# Tuning a nanobody against a bacterial Rieske domain protein

The target is a bacterial Rieske domain-containing protein.

Target sequence: MPQEKIPFMSEITGDLPLDDDTPAGYQWHPVCAVQDADDEEPYFGSAAGRDVMVVRQGARIAVFDDRCPHLGSSMVGATVEAGQVECPLHGACFDASSGTVLDGPTTEDLVCHRVRIVNDRVEVALLHLDEPA

Starting nanobody, numbered sequentially rather than by an antibody scheme: EVQLVESGGGVVQPGGSLRLSCAASGFTISDYYMYWYRQAAGIERELIASIYLSGFTLYADSVKGRFTISRDNSENTMYLQMNSLRAEDTGLYYCVKPKNNTINYFDDDLVWGQGTLVTVSS

The predicted pose of the binder on its target:
């Protein structure tokens, strides 16, 4: 799954509204109710077969992969404190809003997904990729 | 026509309180996500409080426990009660609404009020 920037408006044609910010190739998938995002513990769920971690930081909600980049282990059991989420396995710390690594053993960020809130439900944008032949 | 008009700003001593109001017209305030943002000189605008469709609220850590967002549907008005004010709370406070009934942090089109100035000084 690419972690680079989502394409900006480049592949939308016709009379679709330009403020429709769904990136090309992405679809929105529900994860949880907004009330499920606790300010001390992430919510762990699944969207389109992908395991995700929903983190509440201040007035915002972020969604990351449920996978610590250190060894690829699940973030289940992580805690959120002082704007940081800590991997329970080896203590890697990440910014709770951006997923940027703050203290390692890893130097890689959490994979951060685009988020929207519709009808008080958290949705995540996920890319559909063709498998190699 | 959507309009958002803030009022209630002023000069207050540290430890004091203010209540900001946002009078909304052109839409029903309870049908939308609503926000308060603030901007101090030389700093990016900061999202400090959100109120959700169900009435669920979120606050920036900098104001949590001191500020309370609320709304009065009969007056079509949103409020920000600010208690225990500090010098760092000085800034221009904006009432904000997303253009459609969605929260989208990346490309959200926002409708902004003109702002009301809060000055905390002794």
């Amino acid at each position: 799954m690419p972690q680079e920037k989502i394409p900006f408006m480049s592949e939308i044609t016709g009379d679709l509204p330009l403020d429709d910010d769904t990136p090309a190739g992405y679809q929105w998938h529900p994860v949880c109710a907004v009330q499920d995002a606790d300010d001390e513990e992430p919510y762990f769920g699944s969207a389109a077969g992908r395991d995700v971690m929903v983190v509440r930081q201040g007035a915002r909600i972020a969604v990351f992969d449920d996978r610590c980049p250190h060894l690829g282990s699940s973030m289940v059991g992580a805690t959120v404190e002082a704007g940081q989420v800590e991997c329970p396995l080896h203590g890697a710390c990440f910014d709770a809003s951006s997923g940027t690594v703050l203290d390692g053993p890893t130097t890689e960020d959490l994979v951060c997904h685009r988020v929207r809130i519709v009808n008080d439900r958290v949705e995540v944008a996920l890319l559909h990729l063709d498998e190699p032949a | 026509e959507v309009q958002l008009v803030e009022s209630g700003g002023g000069v207050v001593q540290p430890g004091g309180s203010l209540r900001l109001s946002c009078a909304a017209s052109g839409f029903t305030i309870s049908d939308y996500y609503m926000y308060w943002y603030r901007q101090a000189a030389g700093i990016e605008r900061e999202l400090i409080a959100s109120i959700y469709l169900s009435g669920f609220t979120l606050y920036a850590d900098s104001v949590k426990g001191r500020f309370t967002i609320s709304r009065d549907n009969s007056e079509n008005t949103m409020y920000l009660q600010m208690n225990s004010l500090r010098a760092e709370d000085t800034g221009l406070y904006y009432c904000v609404k997303p253009k459609n009934n969605t929260i989208n942090y990346f490309d959200d089109d926002l409708v902004w009020g003109q702002g009301t100035l809060v000055t905390v000084s002794s």

All structures and outcomes here are computed, not measured, and reflect how a structure prediction rates each variant's interface.

## 1. Position 102

What happens with valine in place of Thr102, a residue in the binder's CDR3 loop that rests against target Arg116 and Val118?

The candidate ranks better and becomes the baseline. Valine touches the same residues, although the pose shifts. It resembles threonine with a methyl replacing the hydroxyl, so the site probably prefers a nonpolar side chain.

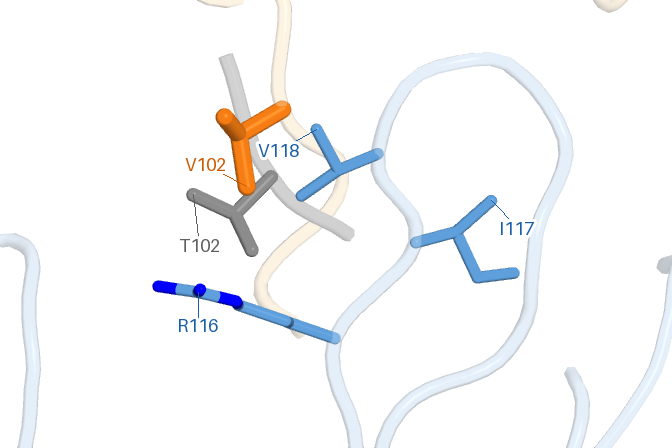
Valine in place of Thr102 near target Arg116, Ile117 and Val118, with the old side chain gray, the new one orange and target residues blue. In every panel, a dashed line is a polar contact in that particular model; the description keeps to bonds found in a majority of the models.

## 2. Positions 52 and 103

How does the binder fare with phenylalanine in place of Tyr52 and leucine in place of Ile103? In CDR2, Tyr52 touches target Val34, Ile117 and Asp120. In CDR3, Ile103 lies against target Ile117, and their backbones share a hydrogen bond.

It ranks far worse. Both new residues keep those contacts, but the pose moves and binder Leu53 stops packing against target Asp120. Either change, or their combination, could be responsible.

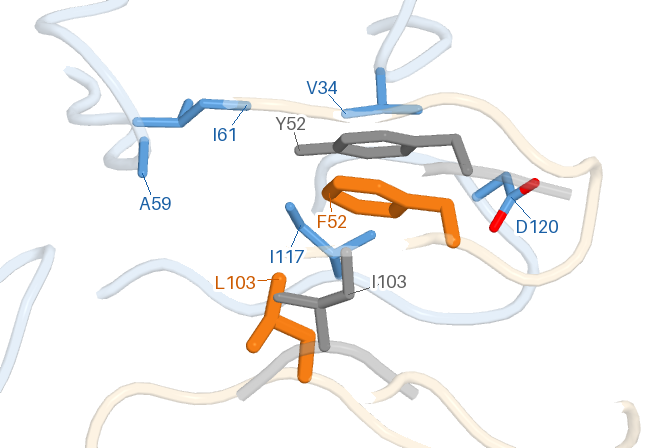
Phenylalanine in place of Tyr52 and leucine in place of Ile103, with target Val34, Ile117 and Asp120.

## 3. Positions 29 and 106

What about phenylalanine in place of Ile29, together with threonine in place of Phe106? Ile29, in CDR1, has no lasting target contact, while Phe106, in CDR3, leans on target Arg114.

This pair ranks better, and both changes carry forward. Neither new residue steadily touches the target, but the binder settles differently. Its Tyr33 trades hydrogen bonds with target Asn119 and Asp120 for one to the Ile117 backbone, its Asn100 reaches target Asp20, and its Ile103 now pairs with the backbone of target Val115. The benefit may come from this rearrangement, and cannot be assigned to either change alone.

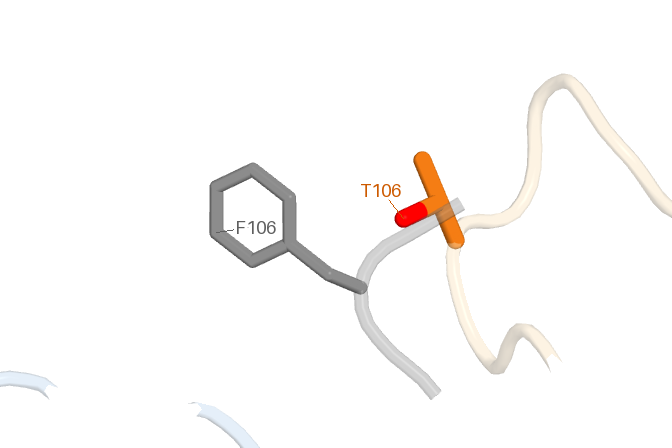
Threonine in place of Phe106, with the old binder laid onto the new pose and no target residue near enough to draw.

## 4. Position 52

Does phenylalanine in place of Tyr52 matter on its own? In the current baseline, the tyrosine sits against target Ile117.

The ranking stays about level, and tyrosine is retained. Phenylalanine also meets Ile117, though binder Ile103 loses its packing there. The hydroxyl appears dispensable in this pose.

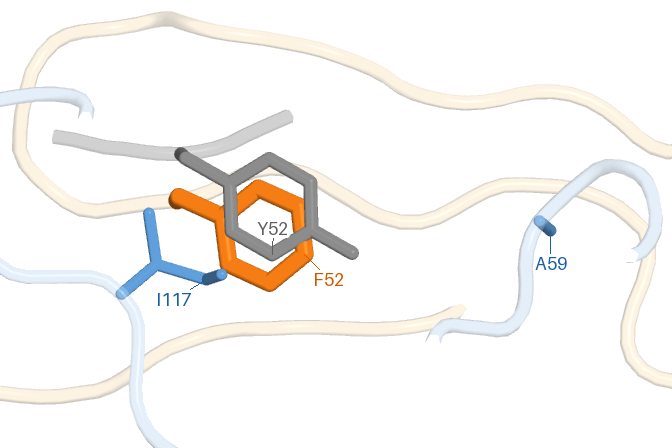
Phenylalanine in place of Tyr52, beside target Ala59 and Ile117.

## 5. Position 103

And what of leucine in place of Ile103 alone? The isoleucine touches target Val115, Arg116 and Ile117, besides making its backbone bond to Val115.

This candidate ranks worse. Leucine keeps the backbone bond but leaves Arg116, and the salt bridge between binder Lys64 and target Asp39 disappears, although hydrogen bonds form elsewhere. Moving the side chain's branch point may alter how the surrounding interface fits.

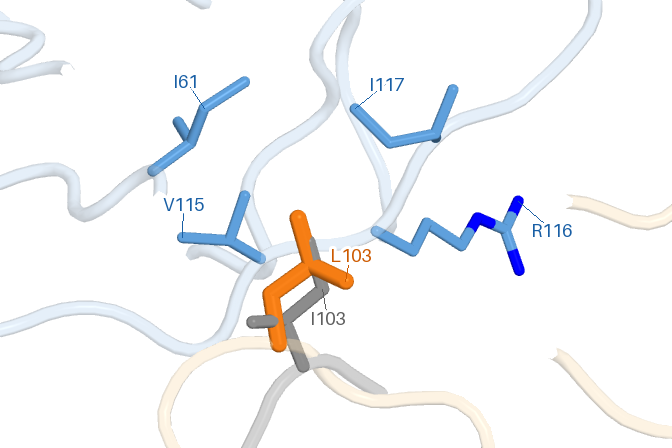
Leucine in place of Ile103, with target Ile61, Val115, Arg116 and Ile117.

## 6. Positions 58 and 103

What follows from phenylalanine in place of Leu58 and tryptophan in place of Ile103? Leu58, in CDR2, contacts target Arg56 and Ala59, while Ile103 lies along the target strand from Val115 to Ile117.

The result ranks far worse, and the prediction cannot place the binder reliably. The larger rings may crowd the interface, but their effects cannot be separated.

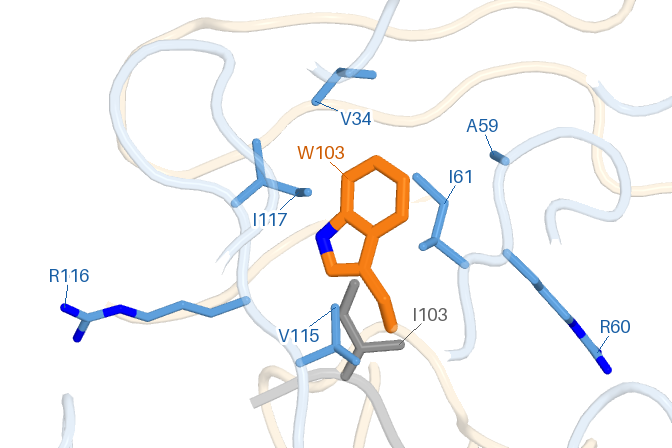
Tryptophan in place of Ile103, with target Ile61, Val115, Arg116 and Ile117.

## 7. Position 101

How does tyrosine in place of Asn101 fare? This CDR3 asparagine only grazes target Leu18, Val115 and Arg116.

It ranks worse. Tyrosine lies against target Asp20 and Arg116 and hydrogen bonds to the latter, but the pose shifts and binder Asn100 loses Asp20. The added contacts may not repay the disturbance to the loop.

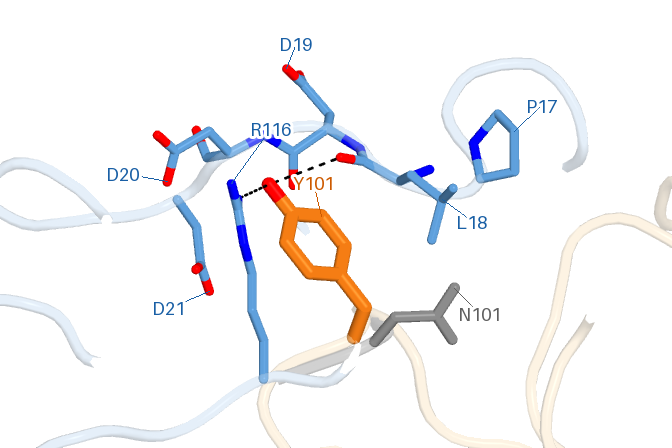
Tyrosine in place of Asn101, near target Leu18, Asp20 and Arg116.

## 8. Positions 50 and 103

What happens with leucine in place of Ser50 and asparagine in place of Ile103? Ser50, in CDR2, hydrogen bonds to the backbone of target Ala59, and Ile103 covers target Val115 through Ile117.

The candidate ranks far worse, with no dependable bound arrangement. Leucine cannot make serine's side-chain hydrogen bond, and asparagine brings a polar amide to a largely nonpolar patch. Either could contribute.

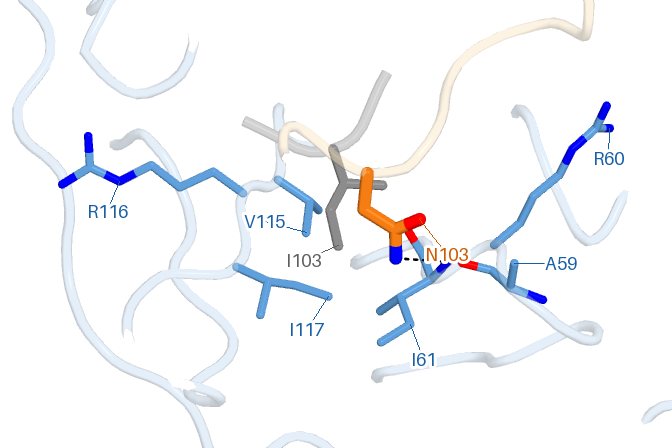
Asparagine in place of Ile103, with target Ile61, Val115 and Ile117.

## 9. Position 101

What does glycine in place of Asn101 do, removing the side chain of a residue that brushes target Leu18, Val115 and Arg116?

It ranks far worse and leaves the binder's position uncertain. Such light contacts do not explain so large a drop. Perhaps asparagine supports the shape of CDR3, which flexible glycine would loosen.

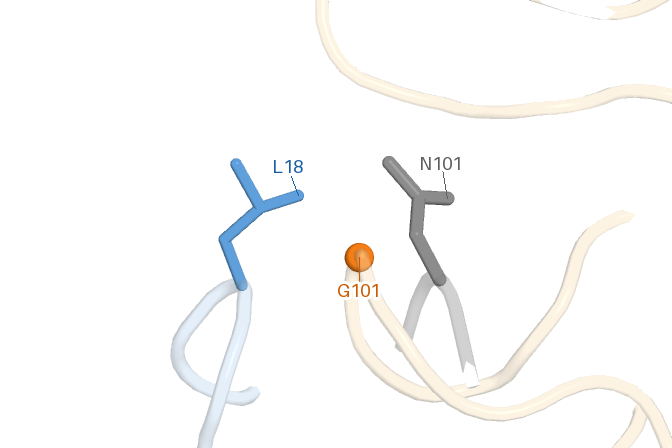
Glycine in place of Asn101 near target Leu18, with the variant laid onto the earlier design's pose.

## 10. Position 100

Does histidine in place of Asn100, the CDR3 residue next to target Asp20, make a difference?

The two designs rank about the same, so asparagine stays. Histidine touches and hydrogen bonds to target Asp19 and Asp21 instead. Bonds to this acidic loop may gain little because they replace similar bonds to water.

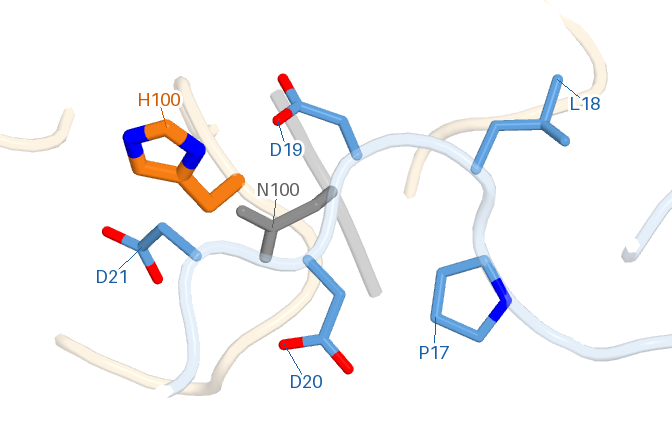
Histidine in place of Asn100, beside target Asp19, Asp20 and Asp21.

## 11. Positions 50 and 58

How about alanine in place of Ser50 with arginine in place of Leu58? The serine bonds to the backbone of target Ala59, and the leucine rests on target Arg56 and Ala59.

Together they rank far worse, and no trustworthy pose emerges. A positive charge beside target Arg56 is a plausible cause, though the missing serine hydroxyl could also matter.

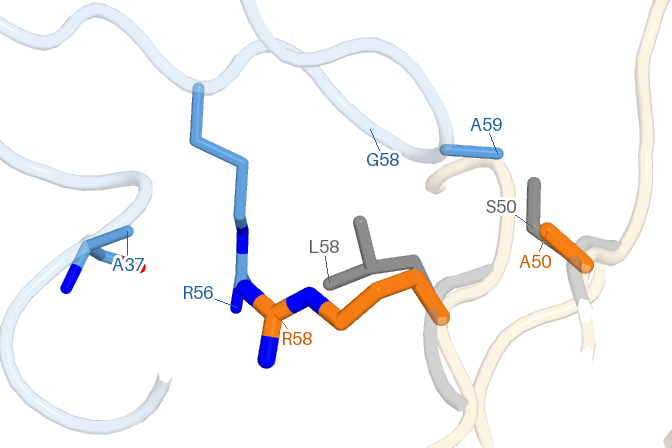
Arginine in place of Leu58 and alanine in place of Ser50, laid onto the earlier design's pose near target Arg56 and Ala59.

## 12. Position 52

What comes of valine in place of Tyr52, which lies against target Ile117?

Valine ranks worse. It still reaches Ile117, and binder Asn104 gains contacts along target His113 to Val115. However, binder Ser50 loses its bond to target Ala59, and binder Leu58 leaves target Arg56. Since phenylalanine is tolerated on this baseline, the ring's bulk probably helps seat CDR2.

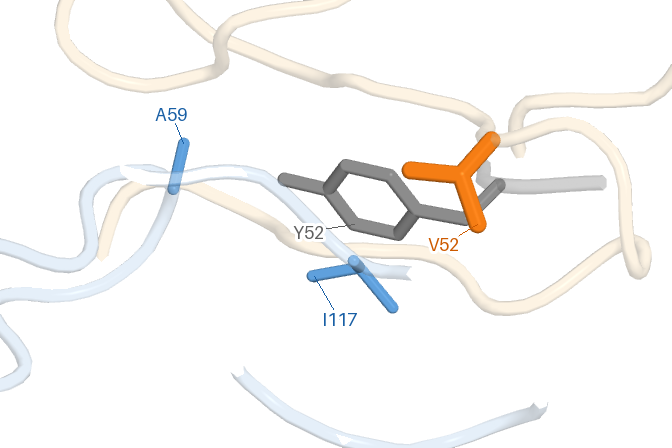
Valine in place of Tyr52, with target Ala59 and Ile117.

## 13. Position 102

How does aspartate in place of Val102 compare? The valine now nestles against target Trp28 and Arg114.

This candidate ranks far worse. Aspartate forms a salt bridge with Arg114 but gives up Trp28. As with valine's advantage over threonine, this suggests that nonpolar packing matters more here than a polar group, even one with a complementary charge.

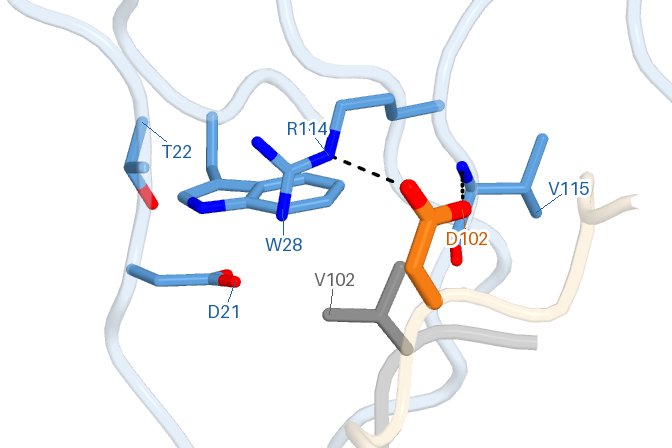
Aspartate in place of Val102, near target Trp28 and Arg114.

## 14. Position 58

What is the effect of tryptophan in place of Leu58, next to target Arg56 and Ala59?

The design ranks far worse, and its docking is too uncertain to interpret. This time position 58 alone is responsible, probably because the double ring does not fit the space leucine occupies.

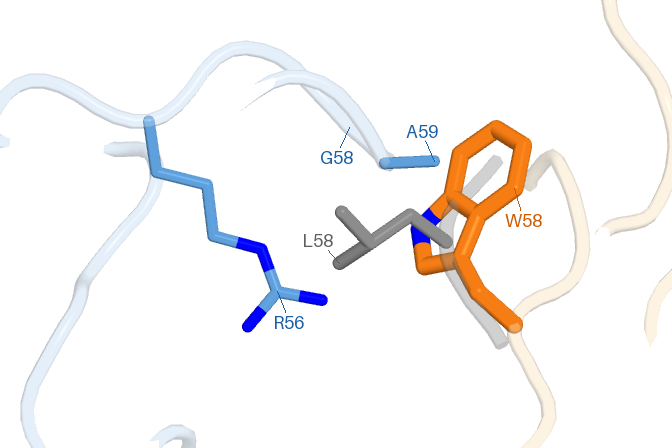
Tryptophan in place of Leu58, with target Arg56, Gly58 and Ala59.

## 15. Position 56

What about leucine in place of Phe56, a CDR2 residue that touches target Val34?

It ranks better and becomes the baseline. Leucine keeps the Val34 contact, and binder Leu58 now reaches Val34 too. The smaller side chain may let this nonpolar cluster close up, outweighing the lost contacts of binder Ser50 with target Ala59 and binder Asn100 with target Asp20.

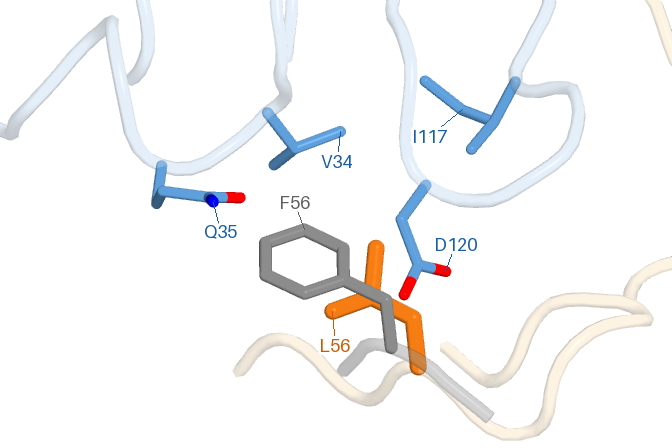
Leucine in place of Phe56, near target Val34, Gln35 and Ile117.

## 16. Positions 53 and 103

Where do valine in place of Leu53 and leucine in place of Ile103 leave the design? Leu53, in CDR2, skims target Leu18. Ile103 touches target Val115 and Ile117, with its backbone bonded to Val115.

The ranking is essentially unchanged, and neither change is kept. Val53 has no stable contact, while Leu103 preserves isoleucine's contacts and adds target Ile61. Leucine at 103 ranks worse in candidate 5, so its effect seems to depend on the rest of the binder.

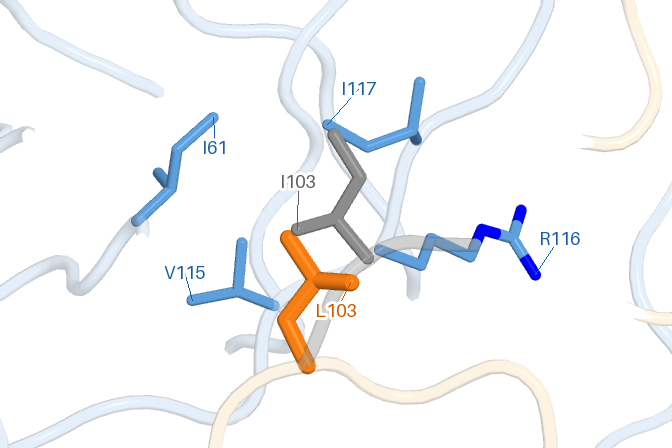
Leucine in place of Ile103, among target Ile61, Val115, Arg116 and Ile117.

## 17. Positions 101 and 104

What happens in CDR3 with threonine in place of Asn101 and proline in place of Asn104? Asn101 now rests on target Leu18, whereas Asn104 has no consistent partner.

The pair ranks far worse. Thr101 leaves Leu18 and only brushes target Pro17, Asp19, Asp20 and Arg116, and Pro104 makes no lasting contact. Lost packing or proline's restricted backbone could be the cause, but this candidate cannot distinguish them.

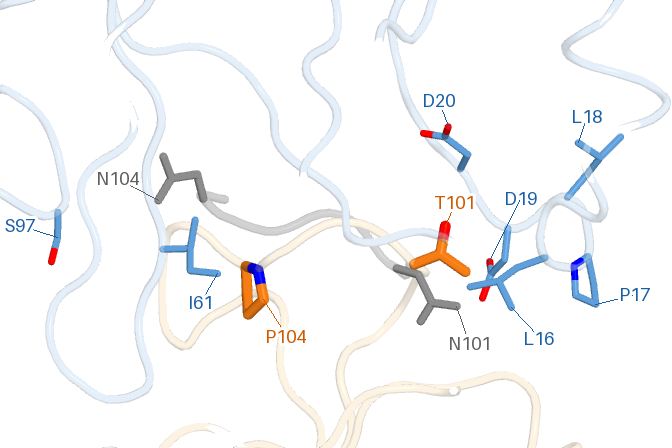
Threonine in place of Asn101 and proline in place of Asn104, with target Pro17, Leu18, Asp19 and Asp20.

## 18. Position 58

How does isoleucine in place of Leu58 fare, where leucine touches target Val34, Arg56, Ala59 and Ile61?

It ranks worse, so leucine stays. The pose shifts, and isoleucine loses Arg56 while keeping the other partners. The two side chains are the same size, which suggests that shape matters here as well.

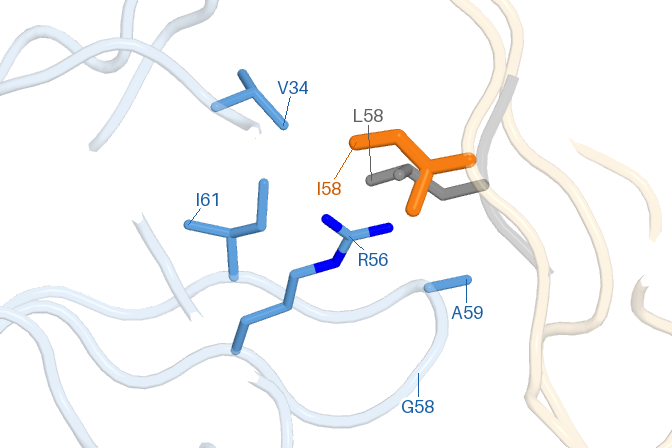
Isoleucine in place of Leu58, with target Val34, Arg56, Ala59 and Ile61.

## The resulting design and what the target favors

The best design is candidate 15: EVQLVESGGGVVQPGGSLRLSCAASGFTFSDYYMYWYRQAAGIERELIASIYLSGLTLYADSVKGRFTISRDNSENTMYLQMNSLRAEDTGLYYCVKPKNNVINYTDDDLVWGQGTLVTVSS

It carries phenylalanine in place of Ile29, leucine in place of Phe56, valine in place of Thr102 and threonine in place of Phe106. It ranks far better than the start, and its interface is predicted with moderate confidence.

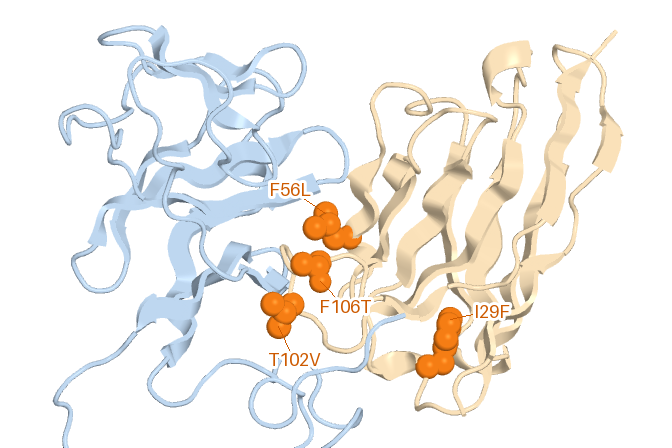
The final complex, with the target pale blue, the binder pale orange and side chains that differ from the start as orange spheres.

The predictions favor a binder that covers two neighboring patches with closely fitting nonpolar side chains, supported by backbone hydrogen bonds. Around target Val34, Arg56, Ala59 and Ile61, they favor leucines at binder positions 56 and 58. Binder Tyr59 pairs its backbone with target Ala59, and framework Leu47 rests on target Ala59 and Arg60.

Along the target stretch from Arg114 to Ile117, they favor valine at binder position 102, which also meets target Trp28, and isoleucine at 103, whose backbone pairs with target Val115. Leucine at 103 is tolerated in only one of the settings tried. Binder Tyr33 and an aromatic ring at 52 cover target Ile117. Nearby, binder Ser54 hydrogen bonds to target Asp120, and asparagine remains the preferred residue at 101, against target Leu18.

The predictions disfavor tryptophan or isoleucine at 58, aspartate at 102, valine at 52, and glycine or tyrosine at 101. Extra hydrogen bonds or a new salt bridge do not ensure stronger predicted binding, and the gains traceable to single changes come from modestly sized nonpolar side chains at existing contacts.